# A nanobody against the helical face of an Hpt domain

The surface covered by this nanobody was almost entirely helical. It belonged to an Hpt domain-containing protein from Hyphomicrobiales, and it combined a long acidic stretch, small hydrophobic patches and a neighbouring helix bearing arginine, histidine and serine side chains. All structures and outcomes described here came from computation, not from experiment.

Target sequence: MPIDMQALEKLKRVMGGGDEDLRELIESFLEEAPTLITALEHAYAEADHAGARRAAHSLKSNARDMGAMELGETCACIEGCYVAGNLPAASDIGRAKALHAQAAIELSSMLRRGA

Starting nanobody sequence: QVQLVESGGGSVQAGGSLRLSCAASGNYFDIRIMGWFRQAPGKEREGVAALSSFGTRTYYADSVKGRFTVSLDNAKNTVYLQMNSLKPEDTALYYCAATDFALPPRRYFGRGYDYWGQGTQVTVSA

Folding the sequences together gives this model.
Amino acid sequence: MPIDMQALEKLKRVMGGGDEDLRELIESFLEEAPTLITALEHAYAEADHAGARRAAHSLKSNARDMGAMELGETCACIEGCYVAGNLPAASDIGRAKALHAQAAIELSSMLRRGA
Amino acid sequence: QVQLVESGGGSVQAGGSLRLSCAASGNYFDIRIMGWFRQAPGKEREGVAALSSFGTRTYYADSVKGRFTVSLDNAKNTVYLQMNSLKPEDTALYYCAATDFALPPRRYFGRGYDYWGQGTQVTVSA
């Protein structure tokens, strides 16, 4: 399932906000996450290991907040590779990109339904 | 327990520069140190600079725009505030603020932060 609705409900609860706060956060994720994906791809291609690790860490945390759990897990694995002194496979980067695209479609659909 | 520790404050002459640091102490993985606030004596605390929850955008109060820069060093899990062209009006106790969940932009200079540092004093002499 691309978006875990329990994560989004938890987010509303912990920030003490309502649907408008959640909507604004979803919009911010849709706007900013592509920058993080691009940063990850560029850092990986340029062998900028610290930059790739930073992008993966940020994507992991933010994806989990937004309920995009598969994206979060993929980014956790990418980050873990760098922490262990290893390189992730190029297919891991591609999977993160595909999972982000899937999450973005579902989150955009939720905005249209008034989520 | 999460504690935020600010450092880098001090006294400088007008026109000088200081770099503040904020790091979390304790064992945690997902805390987001996102905002800098300040409070001058006799005034209300005000937002100064913030990183977006997703880390790709920065926001500044009009009074510091162009002079202050917020940045993040994920390798050290530290947020910095570079303060250039300091003015006596910048004299204040500076706090960092953090949360362990994402916040929307309209909350960056408002409520929603659960963790606050004790503050570091910045004094700018004329």

Residues were numbered sequentially along each chain, not by an antibody scheme. In the starting model, the binder's CDR1 loop placed D30 against target S61 and R32 against target D65. CDR2 lay around target E31 and E32, while CDR3 covered the hydrophobic side chains near target M15 and the acidic pair D21 and E24. Each mutant was made from the best design so far, called the parent, and its edits were carried forward only if it improved on that parent.

## The CDR1 edge and the acidic stretch

The first mutant combined F29->L in CDR1 with S52->T in CDR2, and the pair was predicted to be helpful. Binder F29 had only grazed target H57, whereas the smaller leucine settled against target R54 and H57. Binder T52 preserved the serine's hydrogen bond to target E32 and, with an extra methyl group, also packed against it. Nearby, binder D30 gained a hydrogen bond to target H57, and binder F54 moved from target S28, F29 and E32 toward A39 and R54. Either edit could have driven the gain, and both entered the parent.

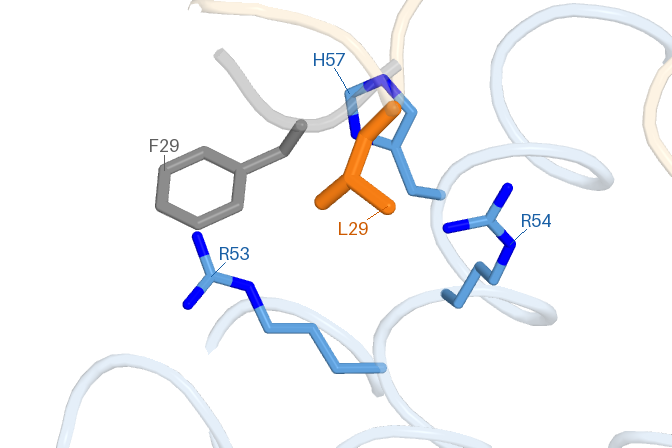
F29->L beside target R53, R54 and H57, with the old binder laid onto the new pose, the old side chain in gray, the new one in orange and target residues in blue. In every panel, a dashed line is a polar contact in that particular model; only those that persist from model to model count as bonds in the text.

In CDR3, P104->W with P105->G was predicted to be very harmful. Binder P104 had nestled among target M15, D21, E24 and L25, with binder P105 resting on target E24. The mutant could not be placed reliably, so its contacts were unknown. Tryptophan may have been too large for the site, and removing both prolines probably loosened the loop.

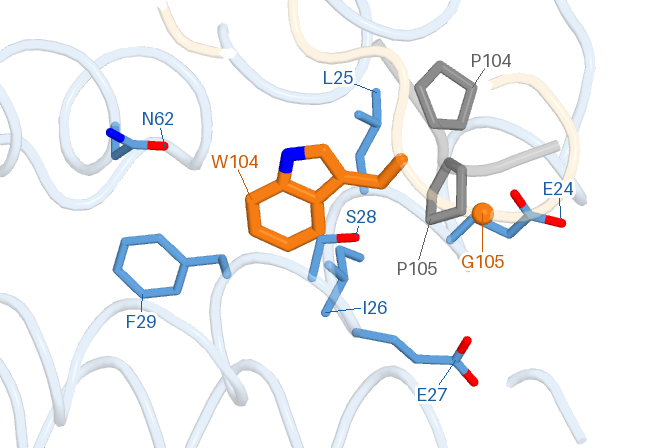
P104->W and P105->G, with the mutant laid onto the parent's pose, near target E24, L25, S28, F29 and N62.

The edits T56->V and R106->S were together predicted to be helpful. Binder V56, similar in shape to threonine, gave up a hydrogen bond to target E32 but still lay against target E32 and T35. Binder R106 had packed along target E20, D21 and E24, forming salt bridges with D21 and E24. Serine kept the backbone hydrogen bond to target E24 and added one from its side chain. These contacts did not readily explain the gain, although exposed salt bridges often repay little of the cost of desolvating and ordering a long side chain. This mutant became the parent.

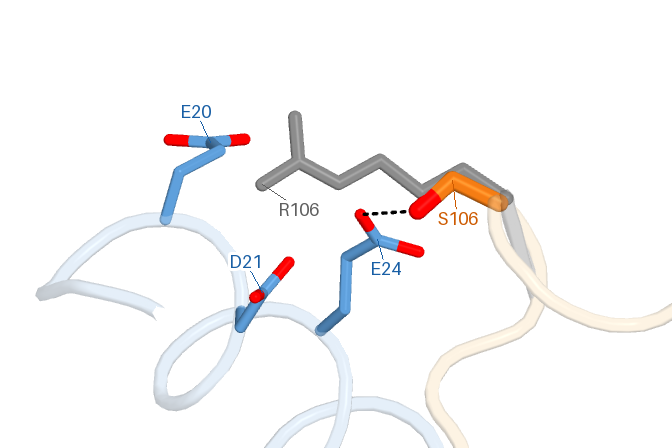
R106->S beside target E20, D21 and E24.

## CDR2 and CDR3 across the helices

Changing adjacent CDR2 residues, S53->T and F54->R, was predicted to be harmful. Binder residue 53 merely lost a faint contact with target S58. Binder F54, however, had occupied a patch formed by target L36, A39, R54, A55 and S58, where arginine managed only packing on L36 and a hydrogen bond to S58. A flexible, charged chain was probably a poor substitute for a flat hydrophobic ring there.

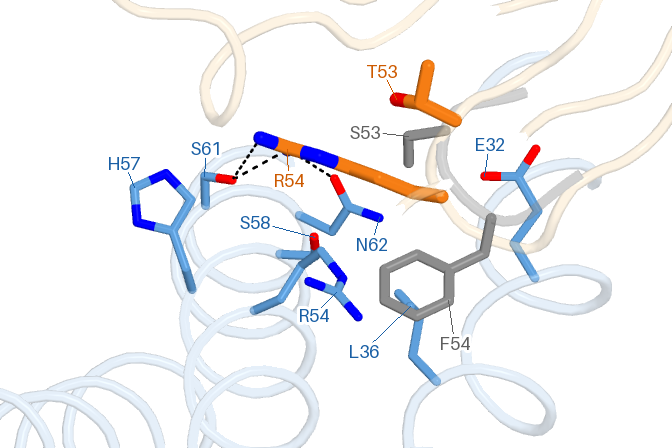
S53->T and F54->R among target residues including E32, L36, R54 and S58.

For R32->S with P104->I, the prediction was strongly harmful. Serine lost both the arginine's salt bridge to target D65 and its packing on target S61, while isoleucine retained only target M15 from the proline's site. The binder shifted, picking up contacts with target S28, E31 and S61 as its L29 and D30 let go of target H57. Both edits removed plausible anchors, so neither could be blamed alone.

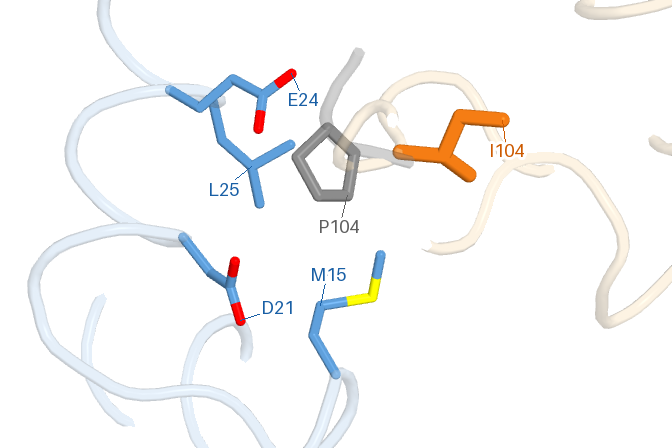
P104->I beside target M15, D21, E24 and L25.

T52->K and V56->R added positive charge to CDR2 and were predicted to be harmful. Binder K52 formed a salt bridge with target E32 and a hydrogen bond to target S28, but binder R56 found no lasting partner in place of the valine's packing on target E32 and T35. Complementary charge was apparently not enough to replace the close fit of short side chains.

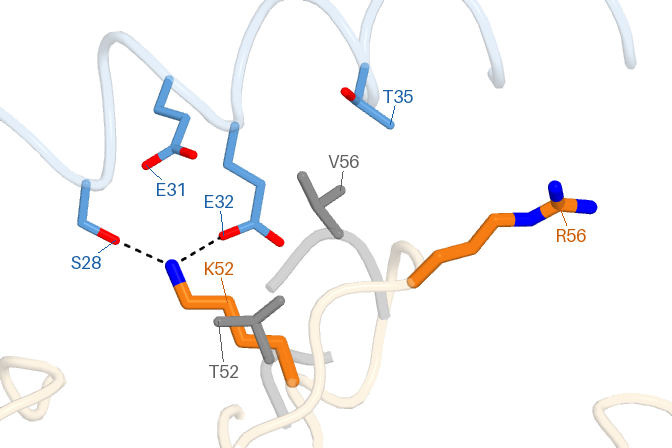
T52->K and V56->R near target S28, E31, E32 and T35.

Y28->T with A102->P was predicted to be harmless, leaving the design about level with the parent. Binder residue 28 made no steady contact in either form. Binder A102 had rested on target L25, whereas proline lightly brushed target L11, M15, L25 and D65. With no clear gain, neither edit was kept.

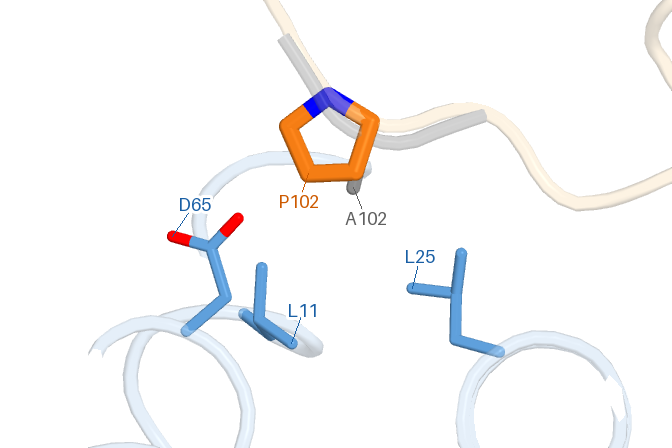
A102->P near target L11, L25 and D65.

Pairing T52->H with S106->Y was predicted to do considerable harm. Histidine still packed against target E32 and hydrogen-bonded to it. Tyrosine exchanged the serine's hydrogen bonds to target E24 for packing on that residue and a hydrogen bond to target D21. Binder P104 and P105 both lost contact with target E24, suggesting that the ring had displaced its neighbours, although the larger residue at binder position 52 may also have contributed.

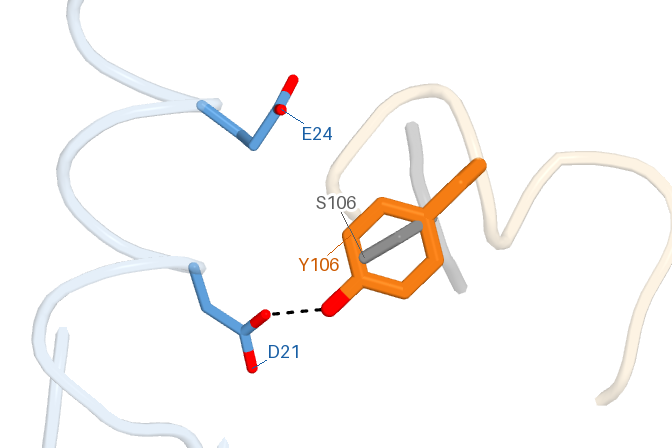
S106->Y beside target D21 and E24.

The acidic edits R32->D and P104->E were predicted to be severely harmful. No dependable model of the complex emerged, so any explanation rested on the parent's contacts. Aspartate replaced the salt-bridge partner of target D65, and glutamate replaced a proline lying against target D21 and E24. Charge repulsion was plausible at both sites.

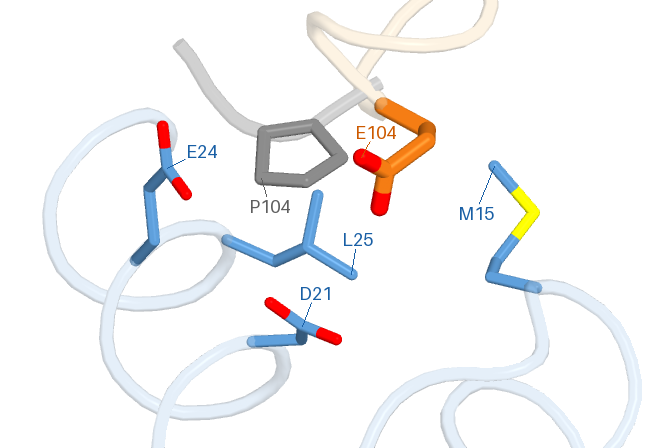
P104->E with target M15, D21, E24 and L25.

## Around target H57 and L36

D30->E together with F54->H was predicted to be harmful. Glutamate maintained the aspartate's hydrogen bond to target H57. Histidine touched only target L36, giving up the phenylalanine's contacts with target A39, R54, A55 and S58. As with arginine earlier, a more polar side chain covered less of this patch, which suggested that an aromatic ring alone was insufficient.

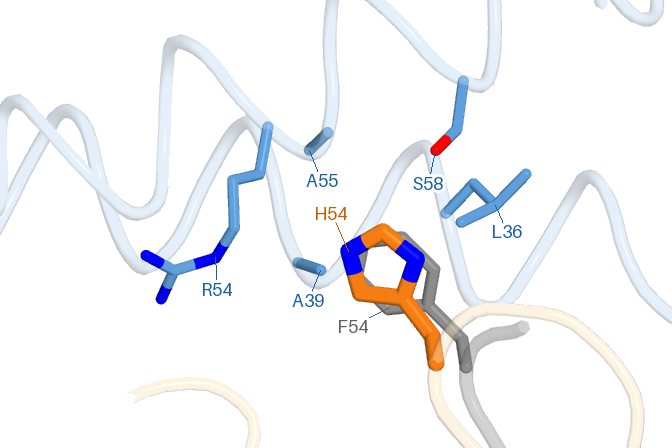
F54->H beside target L36, A39, R54, A55 and S58.

The combination of L29->Q and L103->V was predicted to be highly harmful. Glutamine kept the backbone hydrogen bond to target H57 but lost the leucine's packing on target R54 and H57. Binder residue 103 only skimmed target L25 before and after. Elsewhere, binder F54 lost target S58, and binder R57 gained a hydrogen bond to target S28. The lost CDR1 packing was the most visible cause, though valine might also have altered the shape of CDR3.

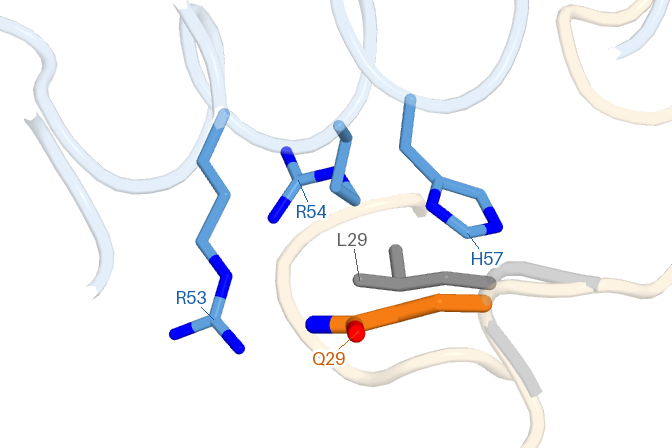
L29->Q beside target R53, R54 and H57.

## Along the acidic helix, from target D21 to E32

When V56->E accompanied L103->M, the effect was predicted to be harmful. Binder E56 still reached target T35, but the valine's packing on target E32 gave way to a close approach of like charges, a probable source of repulsion. Binder F54 also lost target S58. Methionine, like the leucine before it, had only marginal contact with target L25.

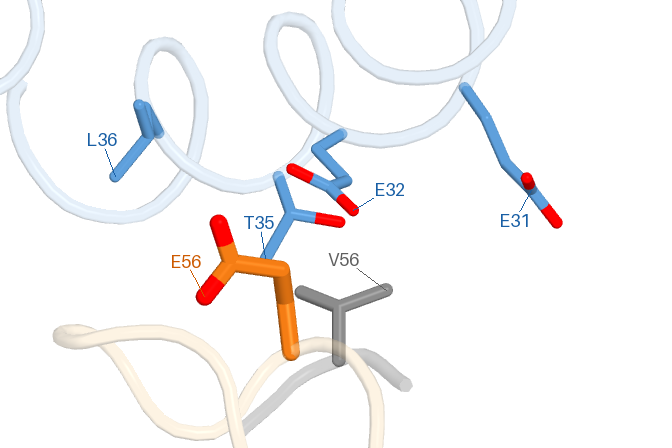
V56->E near target E31, E32, T35 and L36.

P105->R and G112->N, both in CDR3, were predicted to be harmless but brought no advantage. Arginine preserved the proline's packing on target E24 and added a backbone hydrogen bond, while binder residue 112 remained without a steady contact. Binder R57 gained a salt bridge to target E24, and binder R32 and V56 reached target N62 and E31, respectively. In exchange, binder S106 lost its hydrogen bonds to target E24, and binder A102 left target L25. Gains and losses seemed to cancel, and the parent was retained.

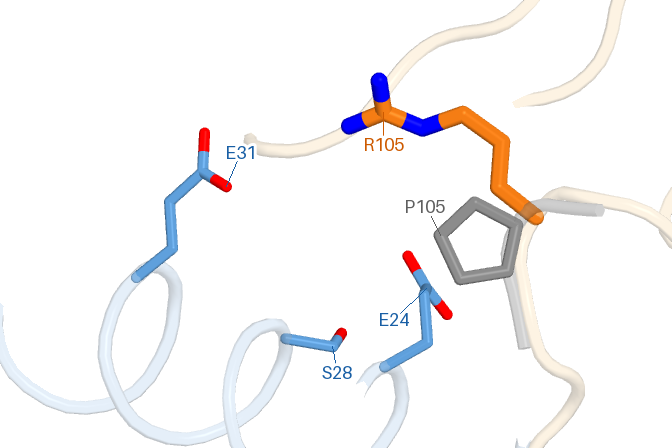
P105->R near target E24, S28 and E31.

T52->H, this time with F54->L, was predicted to be very harmful. Histidine again reproduced the threonine's contacts with target E32. Leucine reached target L36 and R54 but not A39, A55 or S58, so hydrophobicity without the ring's breadth seemed inadequate. The histidine could also have carried a cost that its contacts did not reveal.

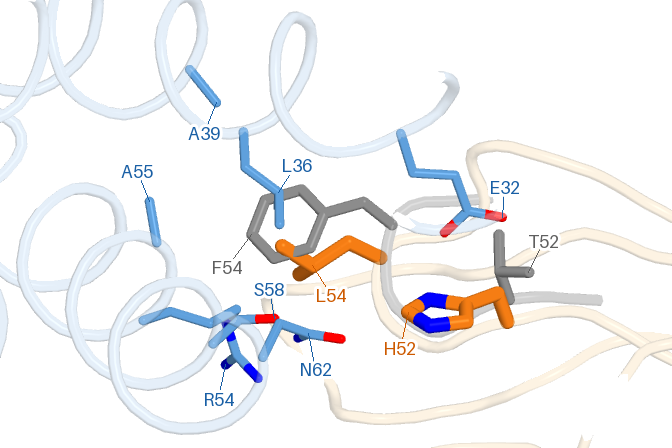
T52->H and F54->L among target residues including E32, L36, A39, R54 and S58.

Introducing tyrosines through T52->Y and R107->Y was predicted to cause substantial harm. Binder Y52 stayed against target E32 but hydrogen-bonded to target N62 instead. Binder R107 had formed a salt bridge with target D21 and a hydrogen bond to the backbone of target M15, whereas tyrosine offered only packing and a hydrogen bond to D21. CDR2 also rearranged, with binder F54 losing target L36, A39 and A55. New contacts from binder R57 and Y59 to target E32, and from binder V56 to target L36, evidently did not compensate.

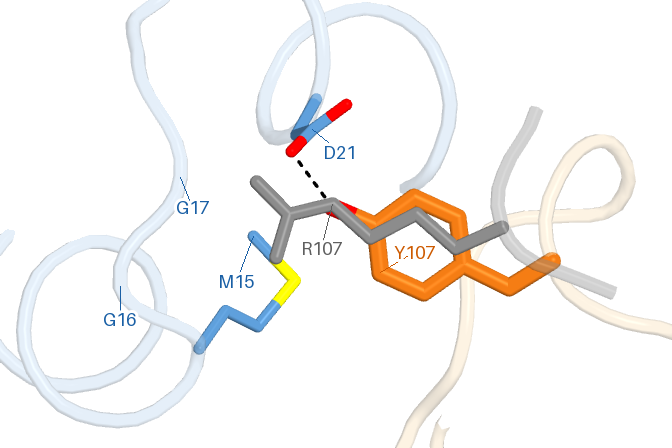
R107->Y beside target M15, G16, G17 and D21.

D30->T with T52->I was predicted to be strongly harmful. Binder T30 lost the hydrogen bond to target H57, and binder I52, lacking a hydroxyl, scarcely met target E32. Binder L29 no longer packed on target R54 or H57, and binder F54 traded target L36 for H57 as binder V56 reached L36. The lost hydrogen bonds may have helped to position the neighbouring hydrophobic side chains.

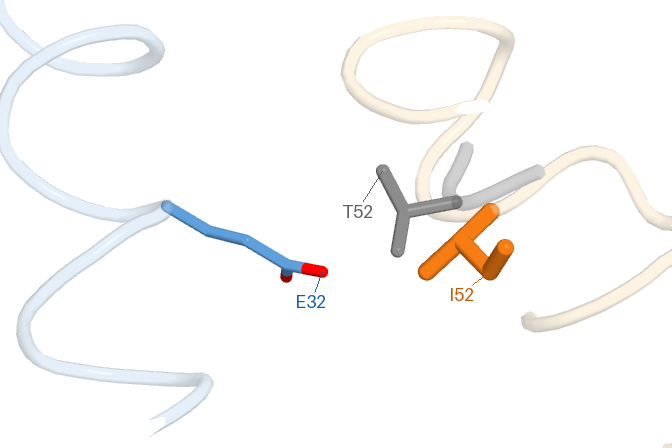
T52->I beside target E32.

## The interface as a whole

The best design overall was the third mutant, carrying F29->L, S52->T, T56->V and R106->S. It was predicted to be far better than the starting nanobody, and its interface was modelled with confidence.

Final nanobody sequence: QVQLVESGGGSVQAGGSLRLSCAASGNYLDIRIMGWFRQAPGKEREGVAALTSFGVRTYYADSVKGRFTVSLDNAKNTVYLQMNSLKPEDTALYYCAATDFALPPSRYFGRGYDYWGQGTQVTVSA

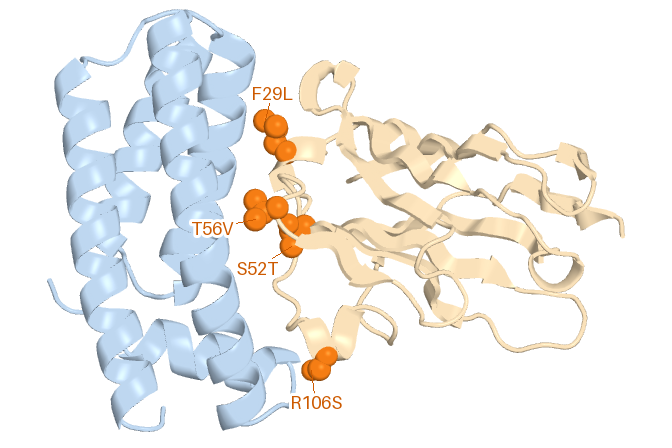
The whole final complex, with the target in pale blue, the binder in pale orange and the side chains that differ from the start as orange spheres.

Because every mutant carried paired edits, preferences at single positions remained inferences. For packing, the predictions favored leucine at binder position 29 against target R54 and H57, phenylalanine at binder 54 on the patch around target L36, and proline at binder 104 among target M15, D21, E24 and L25. Beside target E32 they favored compact residues: a hydroxyl-bearing threonine at binder 52 and an uncharged valine at binder 56. The favored polar contacts joined binder D30 to target H57, binder R32 to target D65, and binder R107 to target D21 and the M15 backbone, with a small serine at binder 106 beside target E24.

Binder positions 28, 102, 105 and 112 tolerated the replacements tried. The predictions disfavored acidic side chains facing the target's carboxylates, residues larger than threonine at binder 52, polar replacements at binder 29 and 54, and loss of binder P104. Even on this acidic surface, they favored a close fit over additional positive charge.